Target: DCN1-like protein, from Euteleostomi (possibly one domain of it): MDTEKLRALLPRLEQELKDTVKFKDFYQFTFTFAKNPGQKGLDLEMAVAYWNLVLSGRFKFLDLWNTFLLEHHKRSIPRDTWNLLLDFGNMIADDMSNYDEEGAWPVLIDDFVEYARPVVTGSKRSPF
Starting binder, a nanobody, numbered straight along the chain as shown: EVQLVESGGGLVQAGGSLRLSCVASGIGASLYFMAWYRQPPGNERDWVATIRLSTIKYADSVKGRFTVSRDNAKNTLYLQMNSLEPEDTATYYCWDELFGIWGQGTLVTVSS

Computed backbone of the complex, before any changes:
């Protein structure tokens, strides 16, 4: 499913999506809408397209996250990883200092934080 | 090629109840951005209710009497109409906001 139908809907939802509970519902619906019928996960290319559509301006590490995934050759995004990425983005500090590696985060988000910390703390420039 | 088909309309006495169904089909069909409208004879189409994700809103004229529900397993949206009045006589349509499509409608006639 391409992004055009959902993109057309977004202007009509603008006021409603200022509510964080409603935005979370919409974000989680996006995974179900975007995935192919009969598949459990969302193909990486589709996940990136829909993340760019729905998280633009809402997740400050969006570009770095997408770069990480492409460099790590992931093929499919599980529903729990999709859902928890929003929670991660809402809680994570700019330098990621508040991330708990022993928390109940998906392994992929743990791996992202390890990849990203040097970049966001100024130890290493983003390759993009 | 999402399609919507309404059913459940008919003749009912004032004070009675009916349940309308809207079955969605086709690739990408979902029931998360839907609405019910009605068109009284000789009049324009009026908004009845909207469901967006988990949020449901009703027109003042039907609030407390009509209830929207969704059965995702059957891909069916329902409109439960209670305490029907002659003014509820109309053709009822479901509308999919995401795909911009209408059903063909189902006629409800409420006799006094």
């Amino acid at each position: 499913m391409d992004t055009e139908k959902l993109r057309a809907l977004l202007p009509r939802l603008e006021q409603e999506l200022k509510d964080t509970v409603k935005f979370k519902d919409f974000y989680q619906f996006t995974f179900t809408f975007a995935k192919n019928p009969g598949q459990k996960g969302l193909d990486l290319e589709m996940a990136v397209a829909y993340w760019n559509l729905v998280l633009s301006g809402r997740f400050k590490f969006l570009d770095l996250w997408n770069t990480f995934l492409l460099e790590h050759h992931k093929r499919s995004i599980p529903r729990d990883t999709w859902n928890l990425l929003l929670d991660f983005g809402n809680m994570i500090a700019d330098d990621m200092s508040n991330y708990d590696e022993e928390g109940a985060w998906p392994v992929l988000i743990d791996d992202f934080v390890e990849y990203a910390r040097p970049v966001v703390t100024g130890s290493k420039r983003s390759p993009f | 090629e999402v399609q919507l088909v309404e059913s459940g309309g008919g003749l009912v006495q004032a004070g009675g109840s009916l349940r309308l169904s809207c079955v969605a089909s086709g690739i990408g069909a979902s029931l998360y951005f839907m609405a019910w409208y009605r068109q009284p004879p000789g009049n324009e189409r009026d908004w009845v209710a909207t469901i967006r994700l988990s949020t449901i809103k009703y027109a003042d004229s039907v609030k407390g009497r009509f209830t929207v529900s969704r059965d995702n397993a059957k891909n069916t949206l329902y409109l439960q109409m209670n305490s029907l009045e002659p003014e509820d006589t109309a053709t009822y349509y479901c509308w999919d906001e995401l795909f911009g499509i209408w059903g063909q409608g189902t006629l409800v006639t409420v006799s006094s």

All structures and binding outcomes below were computed by models; none was measured in an experiment.

## Variant 1: G28N/S30D

If G28N/S30D was made, the binder was predicted to bind the target far worse, so the parent stayed as it was. Both positions sit in CDR1. In the parent, G28 only grazed target M1 and F33, and S30 made slight contact with target F29. The variant gave no pose reliable enough to read new contacts from. One plausible reason is that polar N28 and charged D30 suited these largely hydrophobic neighbors poorly. The pair was tested together, so the loss could not be assigned to either substitution.

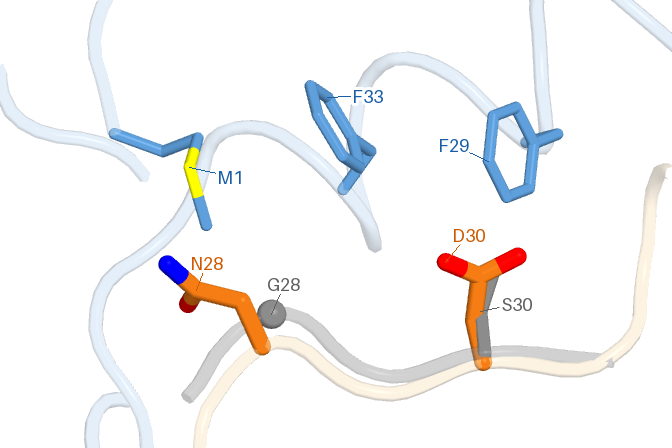
Close-up of G28N/S30D laid onto the earlier design's pose, with the old side chains gray, the new ones orange, and target M1, F29 and F33 blue. Throughout, dashed lines are the polar contacts of just the one model drawn; the text counts only contacts that most of the models share.

## Variant 2: L53G/E97D

Given L53G/E97D, the model expected binding that was greatly diminished, and neither substitution was kept. L53, in CDR2, packed against target D25, F26 and F29. E97, in CDR3, packed on target L9 and R12 and formed a salt bridge with R12. G53 has no side chain to fill the space L53 had occupied, while D97 kept the negative charge on a shorter side chain. Lost packing at position 53 probably contributed, but the modelled pose was unreliable and the two effects were not separated.

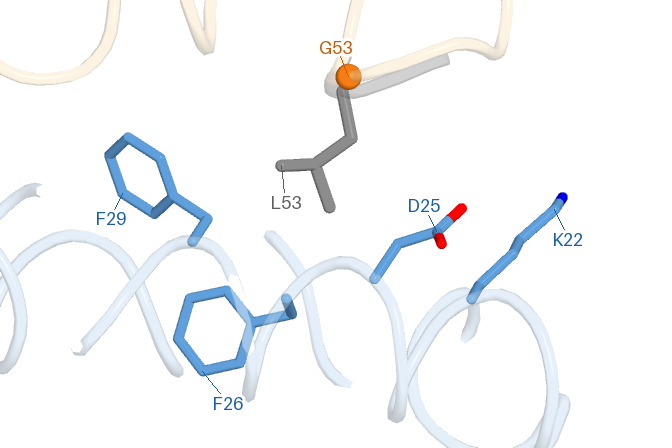
Close-up of L53G laid onto the earlier design's pose, with target K22, D25, F26 and F29.

## Variant 3: E97R

Bearing the E97R substitution, the binder was predicted to bind the target much less strongly, and the parent was retained. This changed the CDR3 acid that paired with target R12 and also lay against target L9. R97 reversed the charge, setting positive against positive, so repulsion was the likely problem. No trustworthy arrangement emerged for the new side chain.

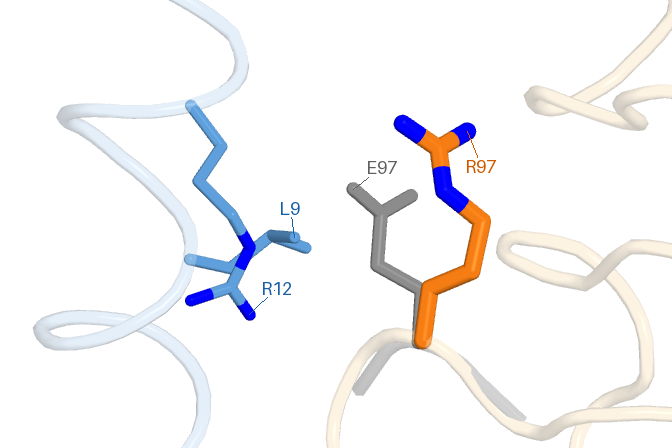
Close-up of E97R laid onto the earlier design's pose, with target L9 and R12.

## Variant 4: G28N

The predicted outcome of G28N for engagement of the target was a loss, and G28 remained in the parent. Here the CDR1 substitution was tested without S30D. G28 had made only light contact with target M1 and F33. N28 brought a larger, polar side chain to that hydrophobic edge, which may have been unwelcome. Its own contacts could not be read with confidence. The result showed that G28N was harmful by itself in the model, though less severely than the earlier pair.

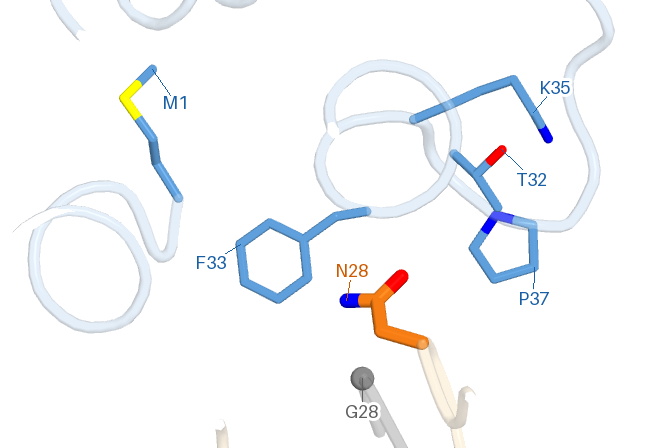
Close-up of G28N, with target M1, T32, F33, K35 and P37.

## Variant 5: R52K

In terms of predicted binding, R52K was a long step backward from the parent, which was left unchanged. R52, in CDR2, packed on target L13 and formed a salt bridge with target E16. K52 kept the positive charge, so charge alone evidently did not satisfy the model at this position. Lysine's different size and shape may have mattered, but without a dependable pose the contacts did not explain why so similar a residue fared so badly.

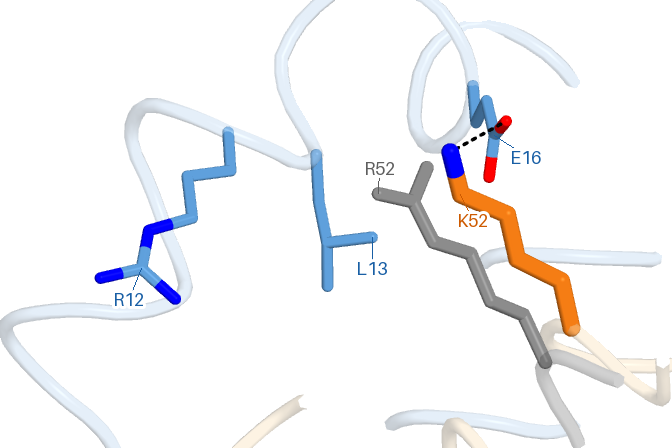
Close-up of R52K, with target R12, L13 and E16.

## Variant 6: I27V

If I27V was made, the binder was predicted to bind the target about equally well; the substitution was not carried forward. I27, in CDR1, made only slight contact with target M1, and V27 had no steady contact with the target at all. Both side chains are hydrophobic and V27 is only a little smaller, so a small effect was reasonable where the parent had little contact to lose.

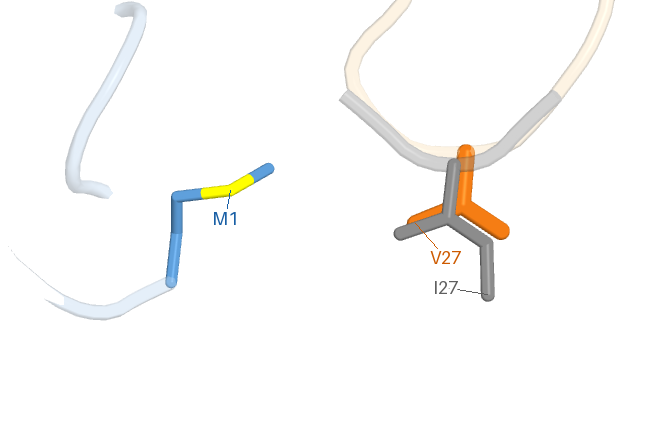
Close-up of I27V, with target M1.

## Variant 7: F33R

Given F33R, the model expected binding that was severely diminished, and F33 stayed in the parent. This CDR1 aromatic packed on target L9, L13, F26 and F29, a wholly hydrophobic set of neighbors. R33 would have placed a positive charge among them, which probably cost both packing and favorable burial. The model did not settle on a believable pose for the variant.

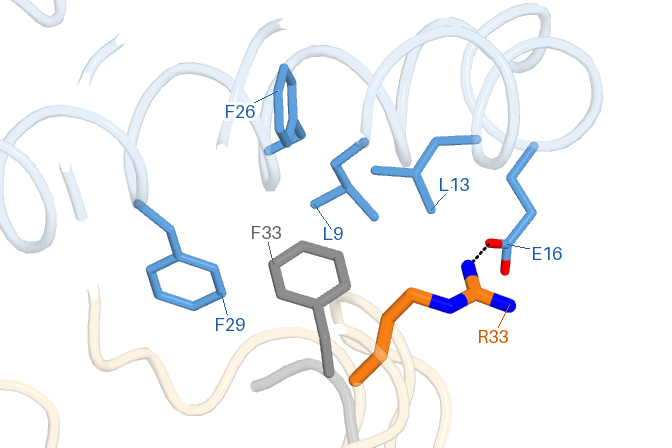
Close-up of F33R, with target L9, L13, E16, F26 and F29.

## Variant 8: I27E/L53F

Bearing the I27E/L53F substitutions, the binder was predicted to bind the target far less strongly, and neither change entered the parent. I27 made a light CDR1 contact with target M1, while L53 packed in CDR2 against target D25, F26 and F29. E27 introduced a charge beside a hydrophobic residue, and F53 introduced a bulkier aromatic side chain. Either could have disturbed the interface. The double variant did not show which mattered, and its new contacts were too uncertain to interpret.

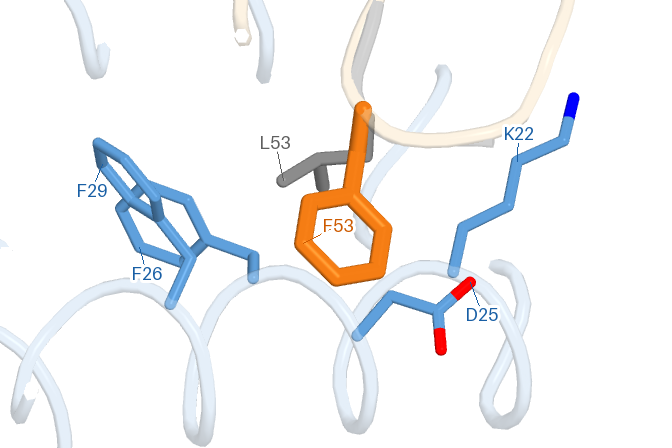
Close-up of L53F laid onto the earlier design's pose, with target K22, D25, F26 and F29.

## Variant 9: L98R

The predicted outcome of L98R for engagement of the target was a heavy loss, so L98 was retained. L98, in CDR3, packed on target K5, L6, L9 and F33. R98 exchanged a hydrophobic side chain for a positively charged one, likely a poor match both for the hydrophobic residues and for the positive charge of K5. The replacement had no pose that could be trusted.

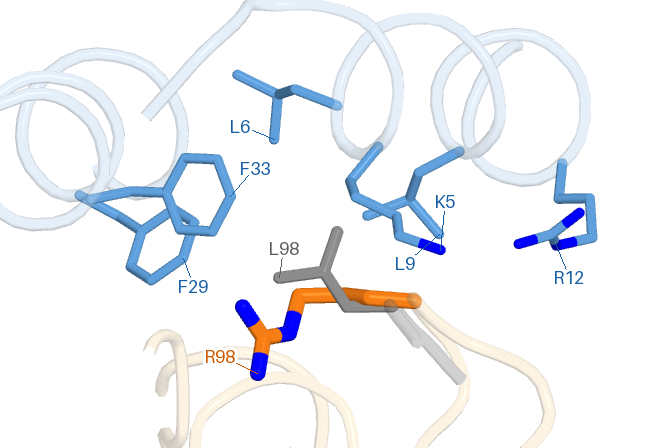
Close-up of L98R laid onto the earlier design's pose, with target K5, L6, L9, R12, F29 and F33.

## Variant 10: E97M

In terms of predicted binding, E97M was far behind the parent, which kept its glutamate. In CDR3, E97 packed on target L9 and R12 while also forming a salt bridge with R12. M97 could offer hydrophobic packing but carried no charge to pair with R12. Loss of that pairing was the likeliest cause, although the variant's interface was not confidently modelled.

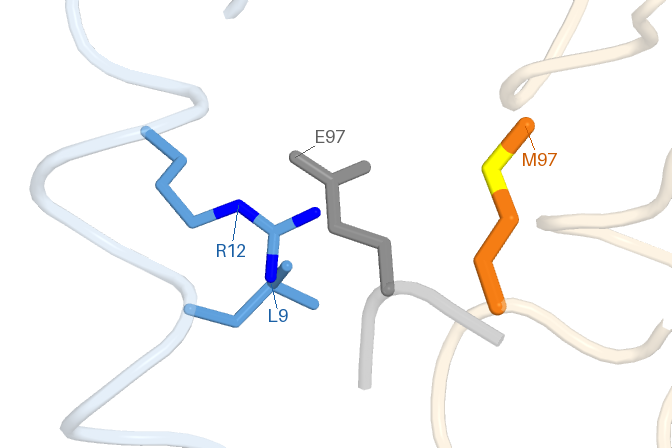
Close-up of E97M, with target L9 and R12.

## Variant 11: S30Y

If S30Y was made, the binder was predicted to bind the target far better. The substitution was carried forward, and Y30 became part of the parent. In CDR1, S30 had only brushed target F29; Y30 packed on target F29, T32 and F33. The larger aromatic side chain probably helped by covering more of this hydrophobic patch, where serine had offered little surface.

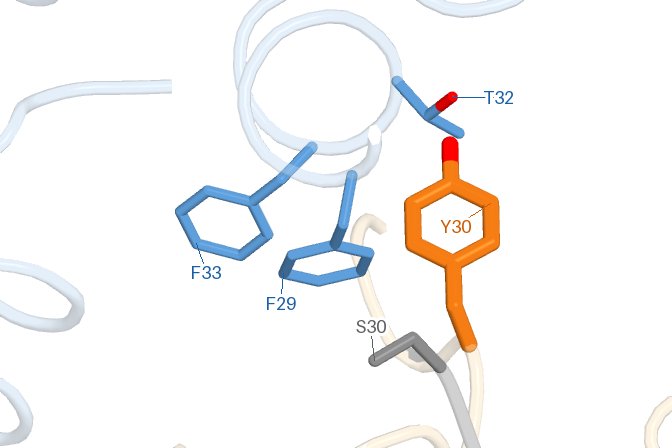
Close-up of S30Y, with target F29, T32 and F33.

## Variant 12: I27L/R52Q

Given I27L/R52Q, the model expected binding that was much diminished, and the Y30-containing parent stood. In that parent, I27 packed in CDR1 on target P37, and R52 in CDR2 packed on target L13 and paired with target E16. L27 remained hydrophobic, whereas Q52 gave up the positive charge. Losing the salt bridge was a likely contributor, but the substitutions were not tested separately here and no firm pose was available.

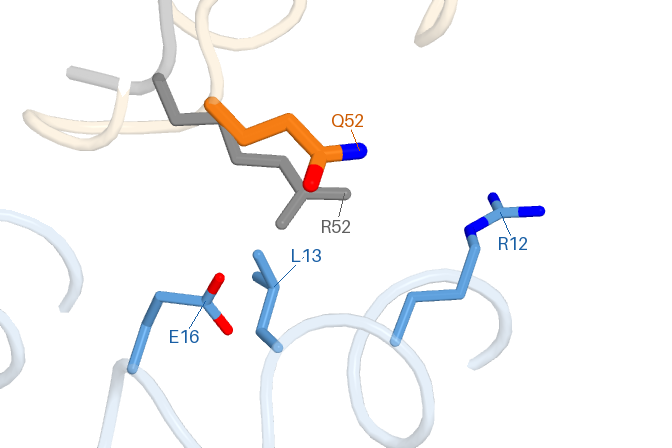
Close-up of R52Q, with target R12, L13 and E16.

## Variant 13: K57D/G100E

Bearing the K57D/G100E substitutions, the binder was predicted to bind the target more strongly, and both were added to the parent. K57, in CDR2, had formed a salt bridge with target E16; D57 had no steady target contact. In CDR3, G100 had also lacked a steady contact, but E100 formed a salt bridge with target R12. Unchanged T55 gained packing on target K22. The new pairing with R12 may have outweighed the one lost at E16, though the joint test could not apportion the gain.

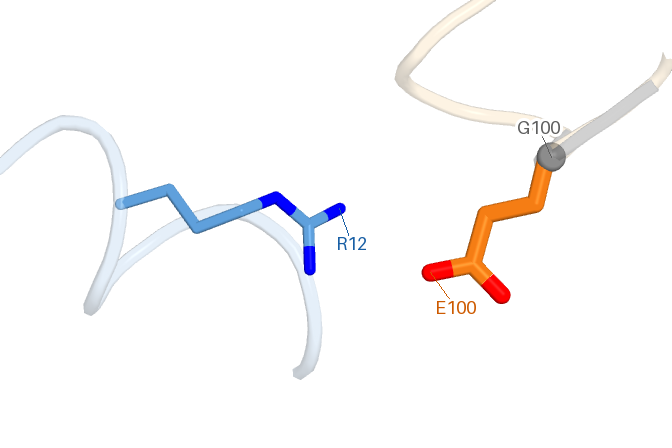
Close-up of G100E, with target R12.

## Variant 14: L53F

The predicted outcome of L53F for engagement of the target was a large loss, and L53 was kept. This CDR2 side chain packed on target D25, F26 and F29. F53 was modelled against target L17, K22, D25 and F26, so it gained neighbors but lost F29. The bulkier ring may have fitted less well; more listed contacts did not mean better predicted binding.

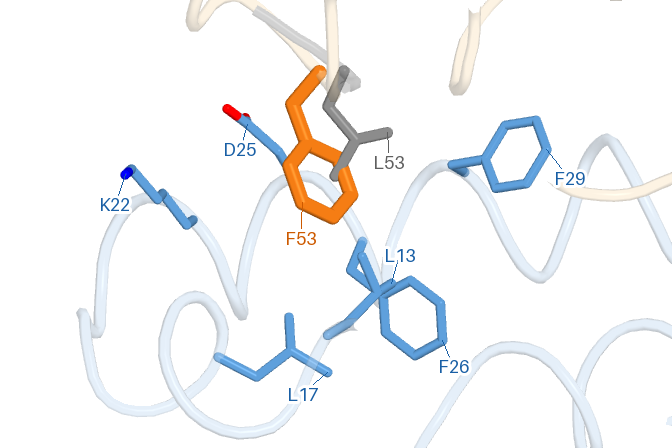
Close-up of L53F, with target L13, L17, K22, D25, F26 and F29.

## Variant 15: S54A

In terms of predicted binding, S54A was roughly neither a gain nor a loss relative to the parent, which retained S54. In CDR2, S54 formed a hydrogen bond to target D25. A54 lacked the hydroxyl group and kept only a glancing contact with D25. The near-unchanged result suggested that this hydrogen bond contributed little to the predicted strength.

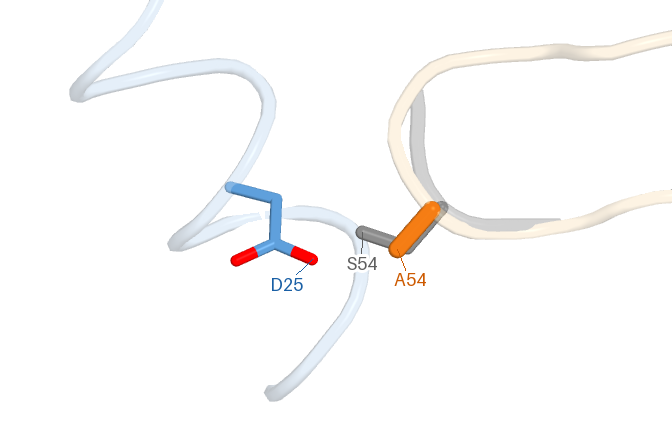
Close-up of S54A, with target D25.

## Variant 16: R52E/L98D

If R52E/L98D was made, the binder was predicted to bind the target far worse, and the parent was left intact. R52, in CDR2, packed on target L13 and E16 and paired with E16. L98, in CDR3, packed on target K5, L6, L9, F29 and F33. E52 would have faced E16 with like charge, and D98 would have put a charge among mostly hydrophobic residues. Both were plausible liabilities, but their shares were unresolved and the pose was unreliable.

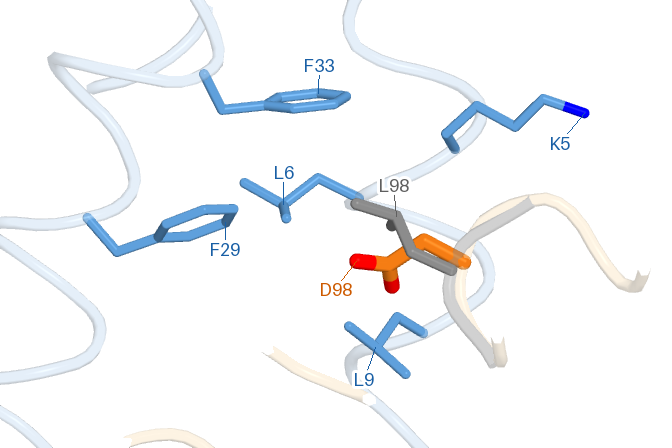
Close-up of L98D laid onto the earlier design's pose, with target K5, L6, L9, F29 and F33.

## Variant 17: Y30M/Y32G

Given Y30M/Y32G, the model expected binding that was diminished, so both tyrosines stayed. In CDR1, Y30 packed on target F29, T32 and F33, and M30 kept all three contacts. Y32 had packed on target F29, while G32 barely reached it. Unchanged I27 also lost its packing on target M1 and P37. The missing side chain at position 32 was a likely contributor, but the pair did not isolate it.

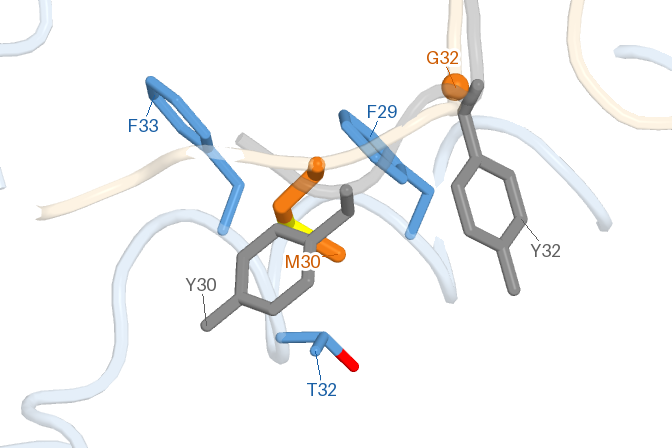
Close-up of Y30M/Y32G, with target F29, T32 and F33.

## Final design

The best design was the last parent, carrying S30Y/K57D/G100E. It was predicted to bind far better than the starting binder, with a confidently modelled interface.

Final binder: EVQLVESGGGLVQAGGSLRLSCVASGIGAYLYFMAWYRQPPGNERDWVATIRLSTIDYADSVKGRFTVSRDNAKNTLYLQMNSLEPEDTATYYCWDELFEIWGQGTLVTVSS

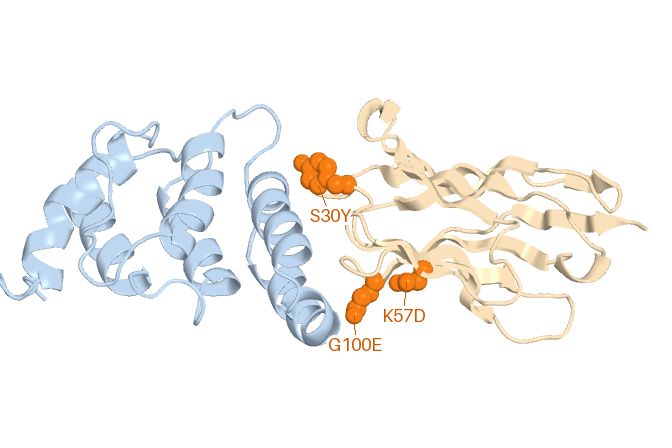
The whole final complex, with the target pale blue, the binder pale orange, and the side chains that differ from the start shown as orange spheres.

## What this target wants from a binder

The predictions favored a hydrophobic center flanked by well-matched charges. F33 and L98 supplied the center, packing around target L9 and its hydrophobic neighbors. Arginine was strongly disfavored at either position; aspartate at 98 was tested only alongside R52E. At position 53, leucine was favored over the larger phenylalanine, and glycine appeared only in a losing pair.

At position 30, tyrosine was strongly favored over serine, consistent with broad packing on target F29, T32 and F33. Y32 also packed on F29, but its separate value remained unproven. G28 was best left small, since asparagine was unfavorable even alone. Position 27 tolerated valine, while its other changes were tested only in pairs.

Charge mattered at the edges. E97 was favored opposite target R12, and both arginine and methionine there were strongly disfavored. E100 offered a second acid for R12, though its benefit was never separated from K57D. R52 was favored beside target L13 and E16; even lysine was a poor substitute, so keeping the charge alone was not enough. The hydrogen bond from S54 to target D25 appeared dispensable.

For a new binder, the predictions favor keeping the hydrophobic center, placing acids near R12 and an arginine near E16, and avoiding charges within the center or excess bulk at position 53.